# Side-chain recognition of a Kunitz domain by a minibinder

Target sequence: MKQMVIFGVFAFATFYMVHTERPEHCFLPQDEGTDPALGADDFQIMLYYDAAKDLCYPFRYLGEGGNANRFTLERLCMRNCSIRAEEIYPVDETKACHFKKALGECFGTYLRYYYDSIHQKCKKFHWTGCVGNGNRFIDHQACNATCAGIYGEMT

Starting binder sequence: QRLDLSPEFQKEFDRLVSIVRSPASTKEEKRSAQEKYVELADKYDDERIEKLFNAYIAQPPPALQ

Predicted structure:
Amino acid sequence: MKQMVIFGVFAFATFYMVHTERPEHCFLPQDEGTDPALGADDFQIMLYYDAAKDLCYPFRYLGEGGNANRFTLERLCMRNCSIRAEEIYPVDETKACHFKKALGECFGTYLRYYYDSIHQKCKKFHWTGCVGNGNRFIDHQACNATCAGIYGEMT
Amino acid sequence: QRLDLSPEFQKEFDRLVSIVRSPASTKEEKRSAQEKYVELADKYDDERIEKLFNAYIAQPPPALQ
């Protein structure tokens, strides 16, 4: 009787913590925004969270309206909504210096840098715009500032 | 919109965009077009070309299998 009551409290607390770690706006549907006459030439590329996949994907945002499941950066979307945020985008950015380069699963081309921790060098690559990780930097200087001198196996 | 570049650039850019956007293209053909786009962009101002290319091909990804 006492053990079952204690176990029930632990299970409830565990469920409550998991439930509160993903903000409610992460479960909103993708919403490109509104304007009945809008041509697409002024749209922005934004990211939305897909809760079924626990991943963020690019979409064309039309510029007005929409909902709070909309982010300017894939990293920001993942850090706000993904249950794997710390695994993929660790707060300690140096942990990501050992990650294997992630090209992603979209078809865009974004010039980025990754750190090769075996050869201790920042190298160019073209990220596809979705499904990334923390070993991705906007330029060579940012990559060196975070990762220079780190040595080890890629994971 | 046109960039102030060569007619040869514009022709190749439009062709590569068309391949990536086409539902008739295979994944392998789209990847090949991406690689050719990278080579094209290395000749010119990467920032303007990159933004324009990504804007033209930006779509929600389909449900992946």
């Amino acid at each position: 009787m006492k053990q079952m009551v204690i176990f029930g409290v632990f299970a409830f607390a565990t469920f409550y913590m998991v439930h509160t770690e993903r903000p409610e706006h992460c479960f909103l549907p993708q919403d490109e925004g509104t304007d009945p006459a809008l041509g697409a030439d002024d749209f922005q590329i934004m990211l939305y969270y897909d809760a079924a996949k626990d991943l963020c994907y690019p979409f064309r945002y039309l510029g007005e309206g929409g909902n709070a499941n909309r982010f300017t950066l894939e990293r920001l979307c993942m850090r706000n909504c993904s249950i794997r945020a710390e695994e993929i985008y660790p707060v300690d950015e140096t942990k990501a210096c050992h990650f294997k380069k992630a090209l992603g699963e979209c078809f865009g081309t974004y010039l980025r840098y990754y750190y090769d921790s075996i050869h201790q060098k920042c190298k160019k690559f073209h990220w596809t715009g979705c499904v990334g990780n923390g070993n991705r930097f906007i330029d060579h200087q940012a990559c060196n500032a975070t990762c220079a001198g780190i040595y080890g196996e890629m994971t | 919109q046109r960039l102030d570049l060569s007619p040869e650039f514009q022709k190749e850019f439009d062709r590569l965009v068309s391949i990536v956007r086409s539902p008739a293209s295979t994944k392998e053909e789209k990847r090949s077009a991406q690689e050719k786009y990278v080579e094209l962009a290395d000749k010119y101002d990467d920032e303007r070309i990159e933004k324009l290319f990504n804007a033209y091909i930006a779509q929600p990804p389909p449900a992946l299998q």

The target was a BPTI/Kunitz inhibitor domain-containing protein from Clupeocephala fishes. The site considered here comprised its strand residues Gln44, Ile45, Pro58 to Arg60, Tyr110, Leu111 and His126, and its loop residues Asp41, Phe43, Cys106 to Thr109, and Thr128.

All structures and binding effects described here were computed, and none was measured. Each trial made substitutions in the parent sequence, the best binder up to that point, and was judged against it. The first parent, a helical 65-residue minibinder, had no reliably modelled position on the target.

## Trial 1. Asn54Gln/Ala63Ile

With Asn54Gln/Ala63Ile, the binder was predicted to bind less avidly. The substitutions lengthened an amide in helix 3 and added a branched hydrocarbon to the C-terminal tail. Neither parent nor variant docked convincingly, so contacts could not explain the difference.

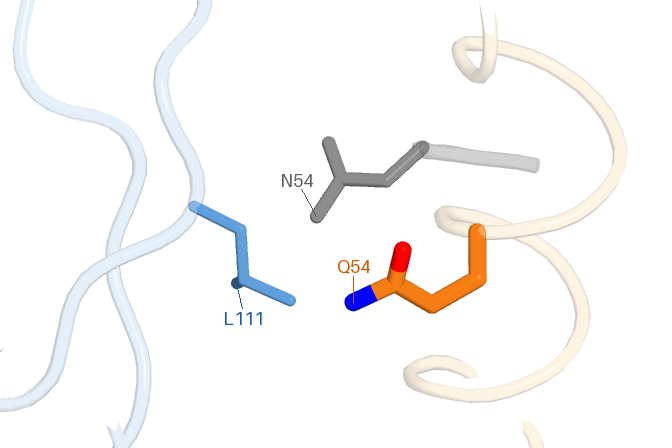
Asn54Gln near target Leu111, with the parent overlaid on the variant's pose, the old side chain gray, the new orange and target residues blue. In every panel, a dashed line is a polar contact in that particular model; the text follows the consensus of the predictions, so the two can differ.

## Trial 2. Phe53His/Pro60Leu

The change was Phe53His/Pro60Leu, and the predicted hold on the target was looser. Histidine made a helix 3 ring more polar, while leucine removed a backbone constraint from the tail. The binder's placement remained uncertain.

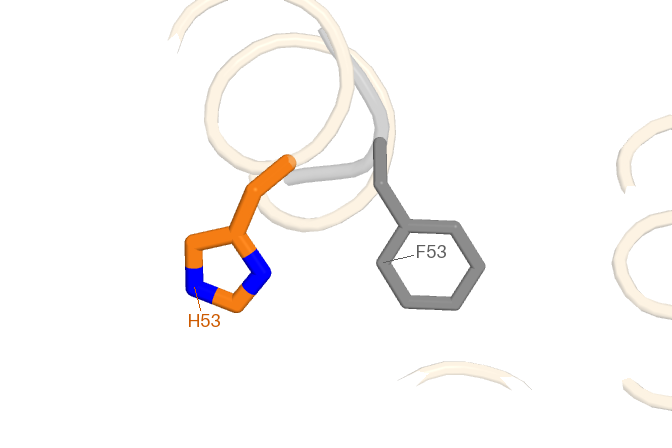
Phe53His, with the parent overlaid on the variant's pose and no target residue close enough to draw.

## Trial 3. Tyr56Gln/Ile57Leu

In the Tyr56Gln/Ile57Leu variant, modelled recognition of the target was poorer. Helix 3 gave up an aromatic ring and exchanged one aliphatic shape for another, with no dependable interface emerging.

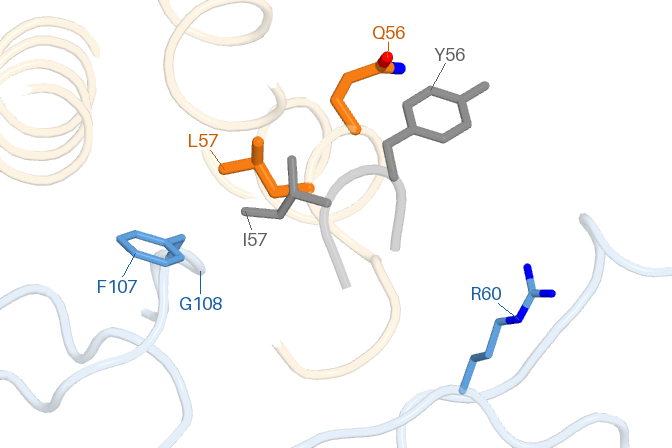
Tyr56Gln/Ile57Leu with target Arg60, Phe107 and Gly108.

## Trial 4. Gln34Glu/Asn54Gly/Ala55Phe

The computed effect of Gln34Glu/Asn54Gly/Ala55Phe on binding was a reduction. Helix 2 gained a negative charge, and helix 3 a glycine beside a bulky ring. Glycine tends to destabilize helices, but without a trustworthy complex the cause stayed open.

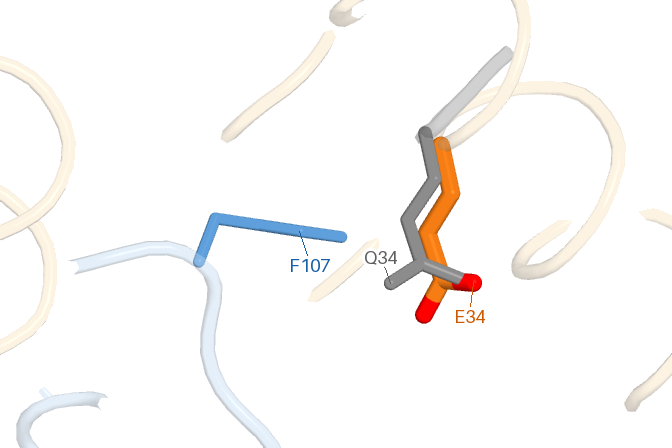
Gln34Glu near target Phe107, with the parent overlaid on the variant's pose.

## Trial 5. Arg21Trp/Asn54Trp

With Arg21Trp/Asn54Trp, the binder was expected to bind less avidly. Large indole rings in helices 1 and 3 offered more nonpolar surface, yet did not settle the binder on the target.

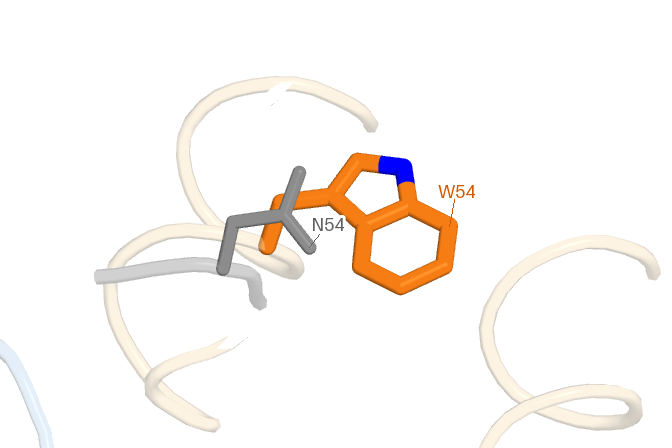
Asn54Trp, with the parent overlaid on the variant's pose and no target residue within drawing range.

## Trial 6. Asn54Lys/Leu64Arg

The substitutions Asn54Lys/Leu64Arg loosened the predicted hold on the target. They put long, positively charged side chains in helix 3 and the tail, and no partner for either could be assigned with confidence.

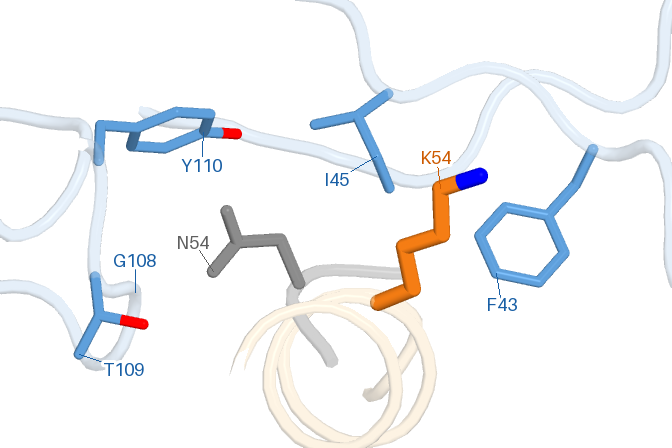
Asn54Lys with target Phe43, Ile45, Gly108, Thr109 and Tyr110.

## Trial 7. Arg31Asn/Asn54Glu/Ala55Gln

In the Arg31Asn/Asn54Glu/Ala55Gln variant, predicted recognition was poorer. Helix 2 lost a positive charge, while helix 3 gained a carboxylate and an amide. Like the positive charge before it, a negative charge at binder position 54 came with no defined binding mode.

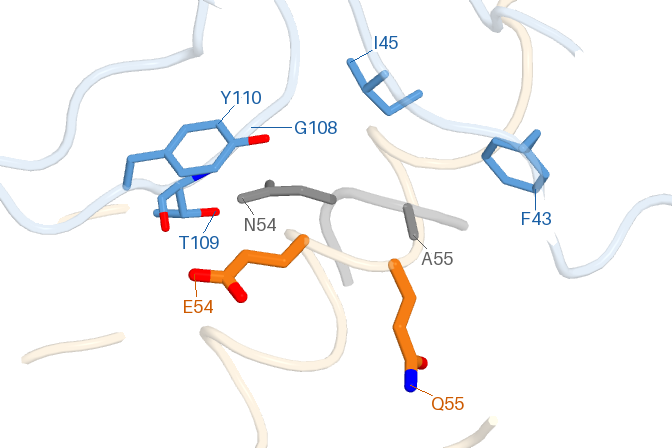
Asn54Glu/Ala55Gln with target Phe43, Ile45, Gly108, Thr109 and Tyr110.

## Trial 8. Asp46Glu/Ile57Met

The effect of Asp46Glu/Ile57Met was a reduction in computed binding. These conservative substitutions lengthened an acid in the loop before helix 3 and made a hydrophobic side chain in that helix more flexible. There were no reliable contacts to interpret.

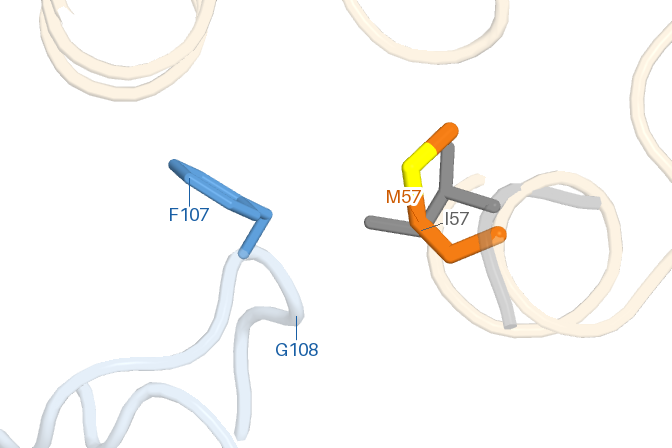
Ile57Met with target Phe107 and Gly108.

## Trial 9. Asn54Gln/Pro61Glu/Leu64Gln

With Asn54Gln/Pro61Glu/Leu64Gln, the binder was predicted to bind less avidly. The longer helix 3 amide was paired this time with a more polar, presumably more mobile tail. Docking was still unresolved.

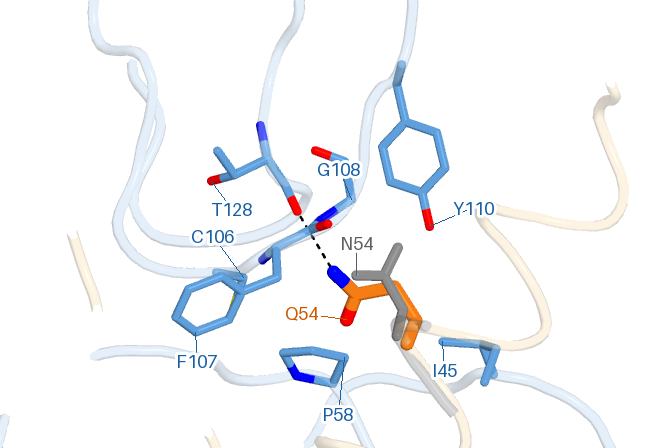
Asn54Gln near target Ile45, Pro58, Gly108 and Tyr110, with the parent overlaid on the variant's pose.

## Trial 10. Ala58Phe/Gln59Ala

The change was Ala58Phe/Gln59Ala, and the predicted hold on the target was tighter. A well-defined complex appeared, in which binder Phe58, at the end of helix 3, lay against target Ile45, Pro58, Cys106, Gly108 and Tyr110. Binder Ala59, in the adjoining tail, made no lasting contact.

A phenyl ring can cover such a largely nonpolar patch far more fully than a methyl group, which suggested an anchoring role, although the two substitutions were not tested separately. This variant became the parent sequence.

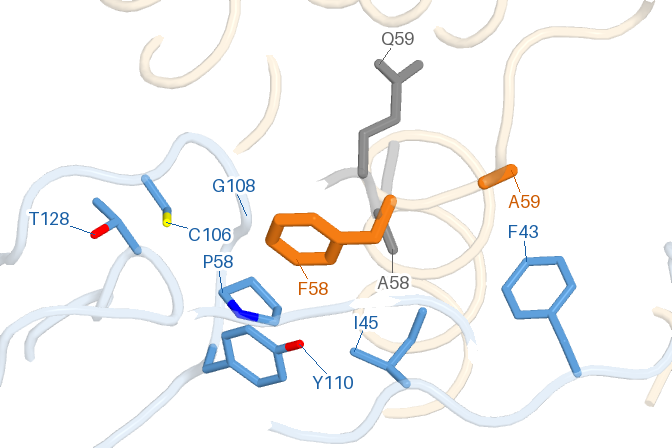
Ala58Phe/Gln59Ala with target Phe43, Ile45, Pro58, Cys106, Gly108 and Tyr110.

## Trial 11. Phe53Ser/Asn54Leu

In the Phe53Ser/Asn54Leu variant, modelled recognition was much poorer. In the parent, binder Phe53 rested on target Thr109, while binder Asn54 hydrogen-bonded to that residue's backbone and leaned against target Tyr110. Serine offers little packing surface and leucine's side chain cannot form hydrogen bonds, so either substitution might explain why the defined complex disappeared.

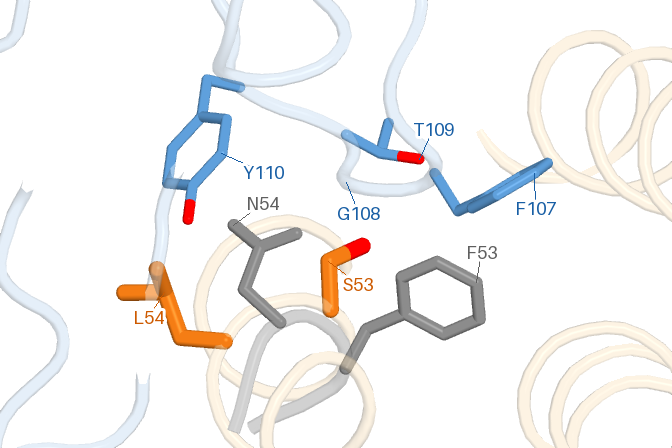
Phe53Ser/Asn54Leu with target Phe107, Gly108, Thr109 and Tyr110.

## Trial 12. Lys30Val/Asp42Leu/Phe58Leu

The computed effect of Lys30Val/Asp42Leu/Phe58Leu on binding was a reduction. In helix 2 of the parent, Lys30 lay against target Phe107 and Asp42 only grazed target His126. The variant no longer docked reliably. Valine lacks lysine's reach, and leucine may have covered the target's nonpolar patch less well than binder Phe58.

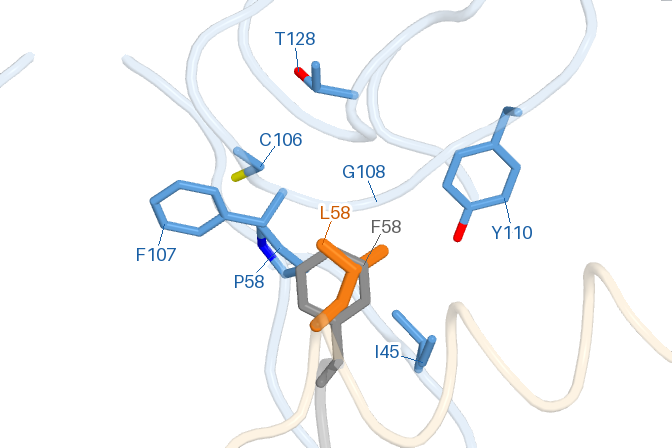
Phe58Leu with target Ile45, Pro58, Cys106, Gly108 and Tyr110.

## Trial 13. Asn54Ile/Pro60Glu

With Asn54Ile/Pro60Glu, the binder was expected to bind far less avidly. Isoleucine could not reproduce the hydrogen bond from binder Asn54 to the backbone of target Thr109. Binder Pro60 had brushed target Arg60, but offering that arginine an acidic partner did not preserve a credible complex. Losing proline's rigidity may also have mattered.

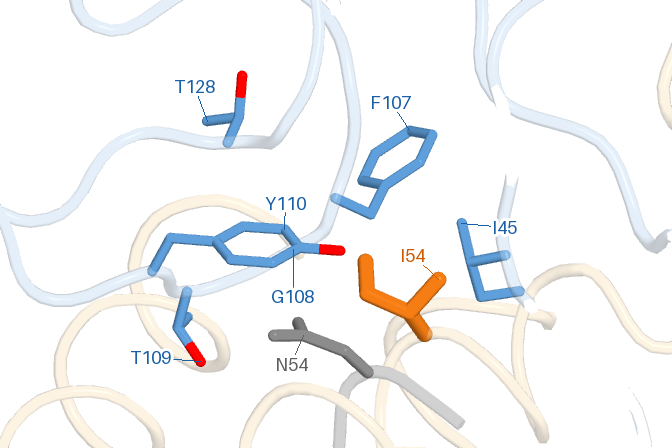
Asn54Ile with target Ile45, Gly108, Thr109 and Tyr110.

## Trial 14. Asp42Asn/Glu50Lys

The substitutions Asp42Asn/Glu50Lys greatly loosened the predicted hold. Binder Glu50, in helix 3, had lain against target Thr109 and Tyr110 and hydrogen-bonded to the backbone of target Leu111, whereas binder Asp42 was marginal to the interface. The variant's placement was uncertain. Lysine cannot accept a hydrogen bond as a carboxylate does, making the charge reversal a plausible but unproven cause.

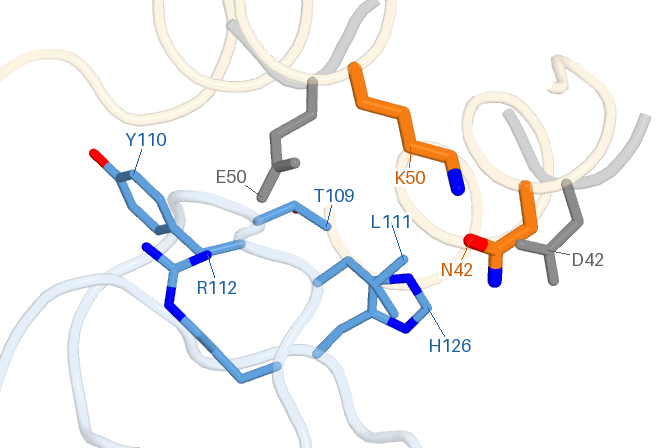
Asp42Asn/Glu50Lys overlaid on the parent's pose, with target Thr109, Tyr110, Leu111, Arg112 and His126.

## Trial 15. Gln34Glu/Glu50Leu/Phe58Tyr

In the Gln34Glu/Glu50Leu/Phe58Tyr variant, predicted recognition was much poorer, and no dependable complex remained. Binder Gln34 had touched target Phe107 and hydrogen-bonded to the backbone of target Gly108. Glutamate removed its hydrogen-bond donor, leucine removed the carboxylate at binder position 50, and tyrosine added a hydroxyl to the ring that had occupied the nonpolar patch. Any of these could have been costly.

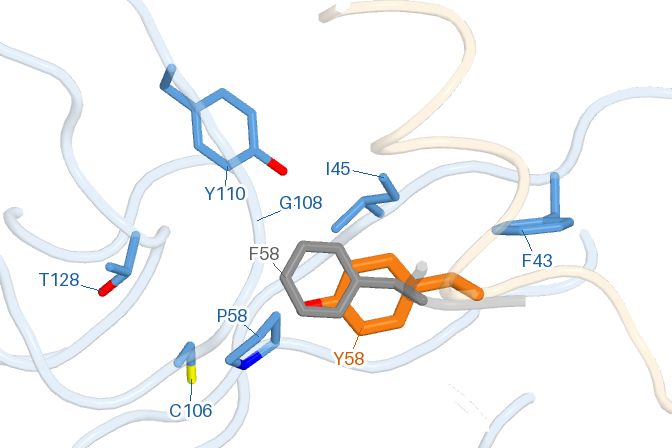
Phe58Tyr with target Phe43, Ile45, Pro58, Cys106, Gly108 and Tyr110.

## Trial 16. Tyr37Ile/Lys51Asp/Ala59Gly

The effect of Tyr37Ile/Lys51Asp/Ala59Gly was an improvement in computed binding. In helix 2, Tyr37 had packed against target Thr109, which the smaller isoleucine only skimmed. Binder position 51, in helix 3, made no persistent contact before or after, and binder Gly59 lightly touched target Arg60.

Elsewhere, binder Gln34 gained packing against target Gly108. Binder Glu50 lost its contacts with target Tyr110 and Leu111 and now hydrogen-bonded to target Thr109. The helices may have settled differently, but the contacts did not clearly explain the gain. The variant became the parent sequence.

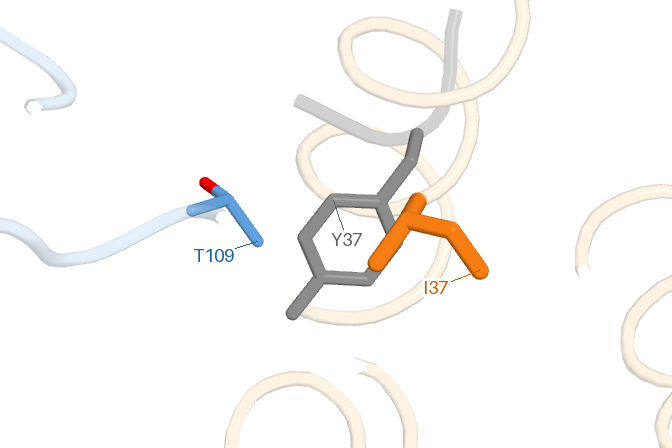
Tyr37Ile with target Thr109.

## Trial 17. Glu50Lys/Phe58Leu

With Glu50Lys/Phe58Leu, the binder was predicted to bind far less avidly and had no settled position. The substitutions removed both the carboxylate bonded to target Thr109 and the ring lying between target Ile45 and Tyr110. Each had appeared in an earlier unfavorable combination, but neither was tested alone.

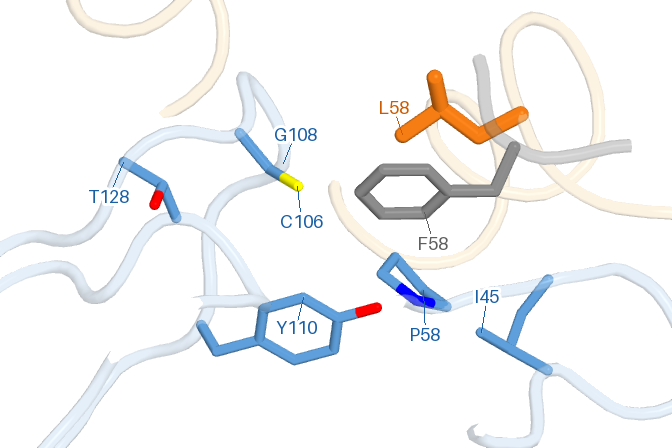
Phe58Leu overlaid on the parent's pose, with target Ile45, Pro58, Cys106, Gly108 and Tyr110.

## Trial 18. Asn54Leu/Phe58Leu

The change was Asn54Leu/Phe58Leu, and the predicted hold was much looser, with docking again uncertain. The parent's Asn54 and Phe58, one helical turn apart, both touched target Tyr110. Hydrophobicity alone apparently could not replace an amide bonded to the target's Thr109 backbone together with a broad, flat ring.

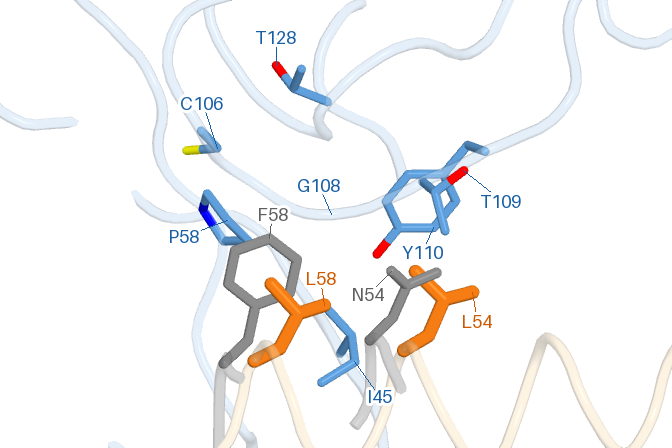
Asn54Leu/Phe58Leu overlaid on the parent's pose, with target Ile45, Pro58, Thr109 and Tyr110.

## Trial 19. Gln34Ser/Gly59Ala

In the Gln34Ser/Gly59Ala variant, modelled recognition was much better. Binder Gln34 had packed against target Phe107 and Gly108 and bonded to the latter's backbone; the shorter serine hydrogen-bonded to the backbone of target Phe107 instead. Binder Ala59 packed against target Phe43 and Arg60, where glycine had merely brushed the arginine.

Serine may have let helix 2 fit the target loop more closely, while alanine may have steadied the start of the tail. Their separate contributions were unknown, and both were kept.

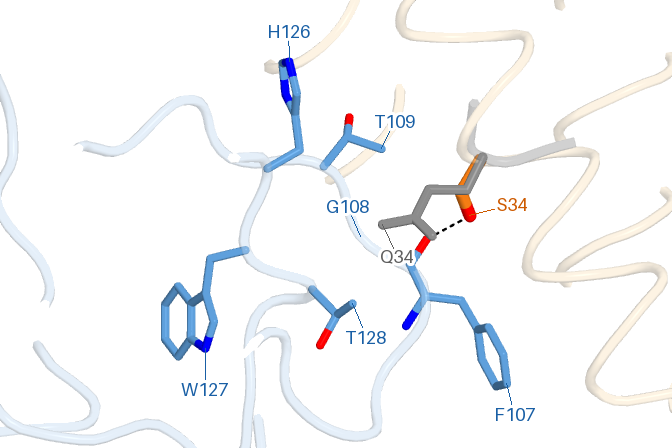
Gln34Ser with target Phe107, Gly108, Thr109, His126, Trp127 and Thr128.

## What the target wanted from a binder

The variant from trial 19 was the best overall. It carried Gln34Ser/Tyr37Ile/Lys51Asp/Ala58Phe/Gln59Ala, had a confidently modelled interface, and was predicted to bind far better than the starting design.

Final binder sequence: QRLDLSPEFQKEFDRLVSIVRSPASTKEEKRSASEKIVELADKYDDERIEDLFNAYIFAPPPALQ

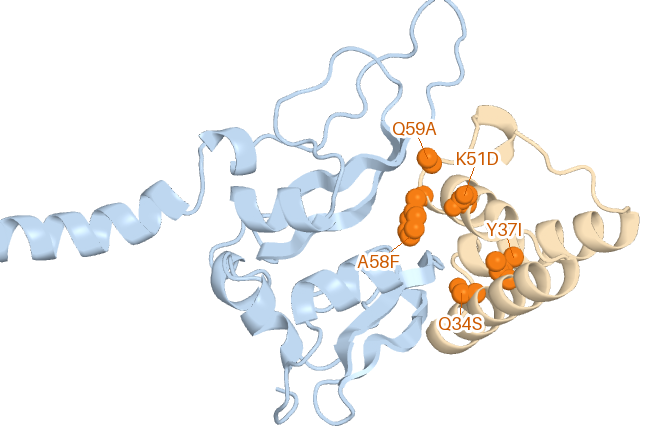
The final complex, with the target pale blue, the binder pale orange and side chains that differ from the start as orange spheres.

The predictions favored phenylalanine at binder position 58, covering target Ile45, Pro58, Cys106, Gly108 and Tyr110. They also favored compact polar side chains able to reach the target's backbone, with binder Ser34 bonded to target Phe107 and binder Asn54 to target Thr109.

Packing surrounded these points. Binder Lys27, Lys30 and Arg31 lay against target Phe107, an arrangement suited to long side chains. Binder Val38, Glu50 and Phe53 gathered around target Thr109, with the valine also reaching target His126. Beyond helix 3, the binder's small Ala59 and rigid Pro61 met target Phe43, while target Arg60 hydrogen-bonded to the binder's backbone at positions 58 and 60 and to its Gln65.

The predictions disfavored combinations that put leucine or tyrosine at binder position 58, aliphatic side chains at 54, lysine or leucine at 50, or serine at 53. Because every trial combined substitutions, these preferences remained inferences about individual residues.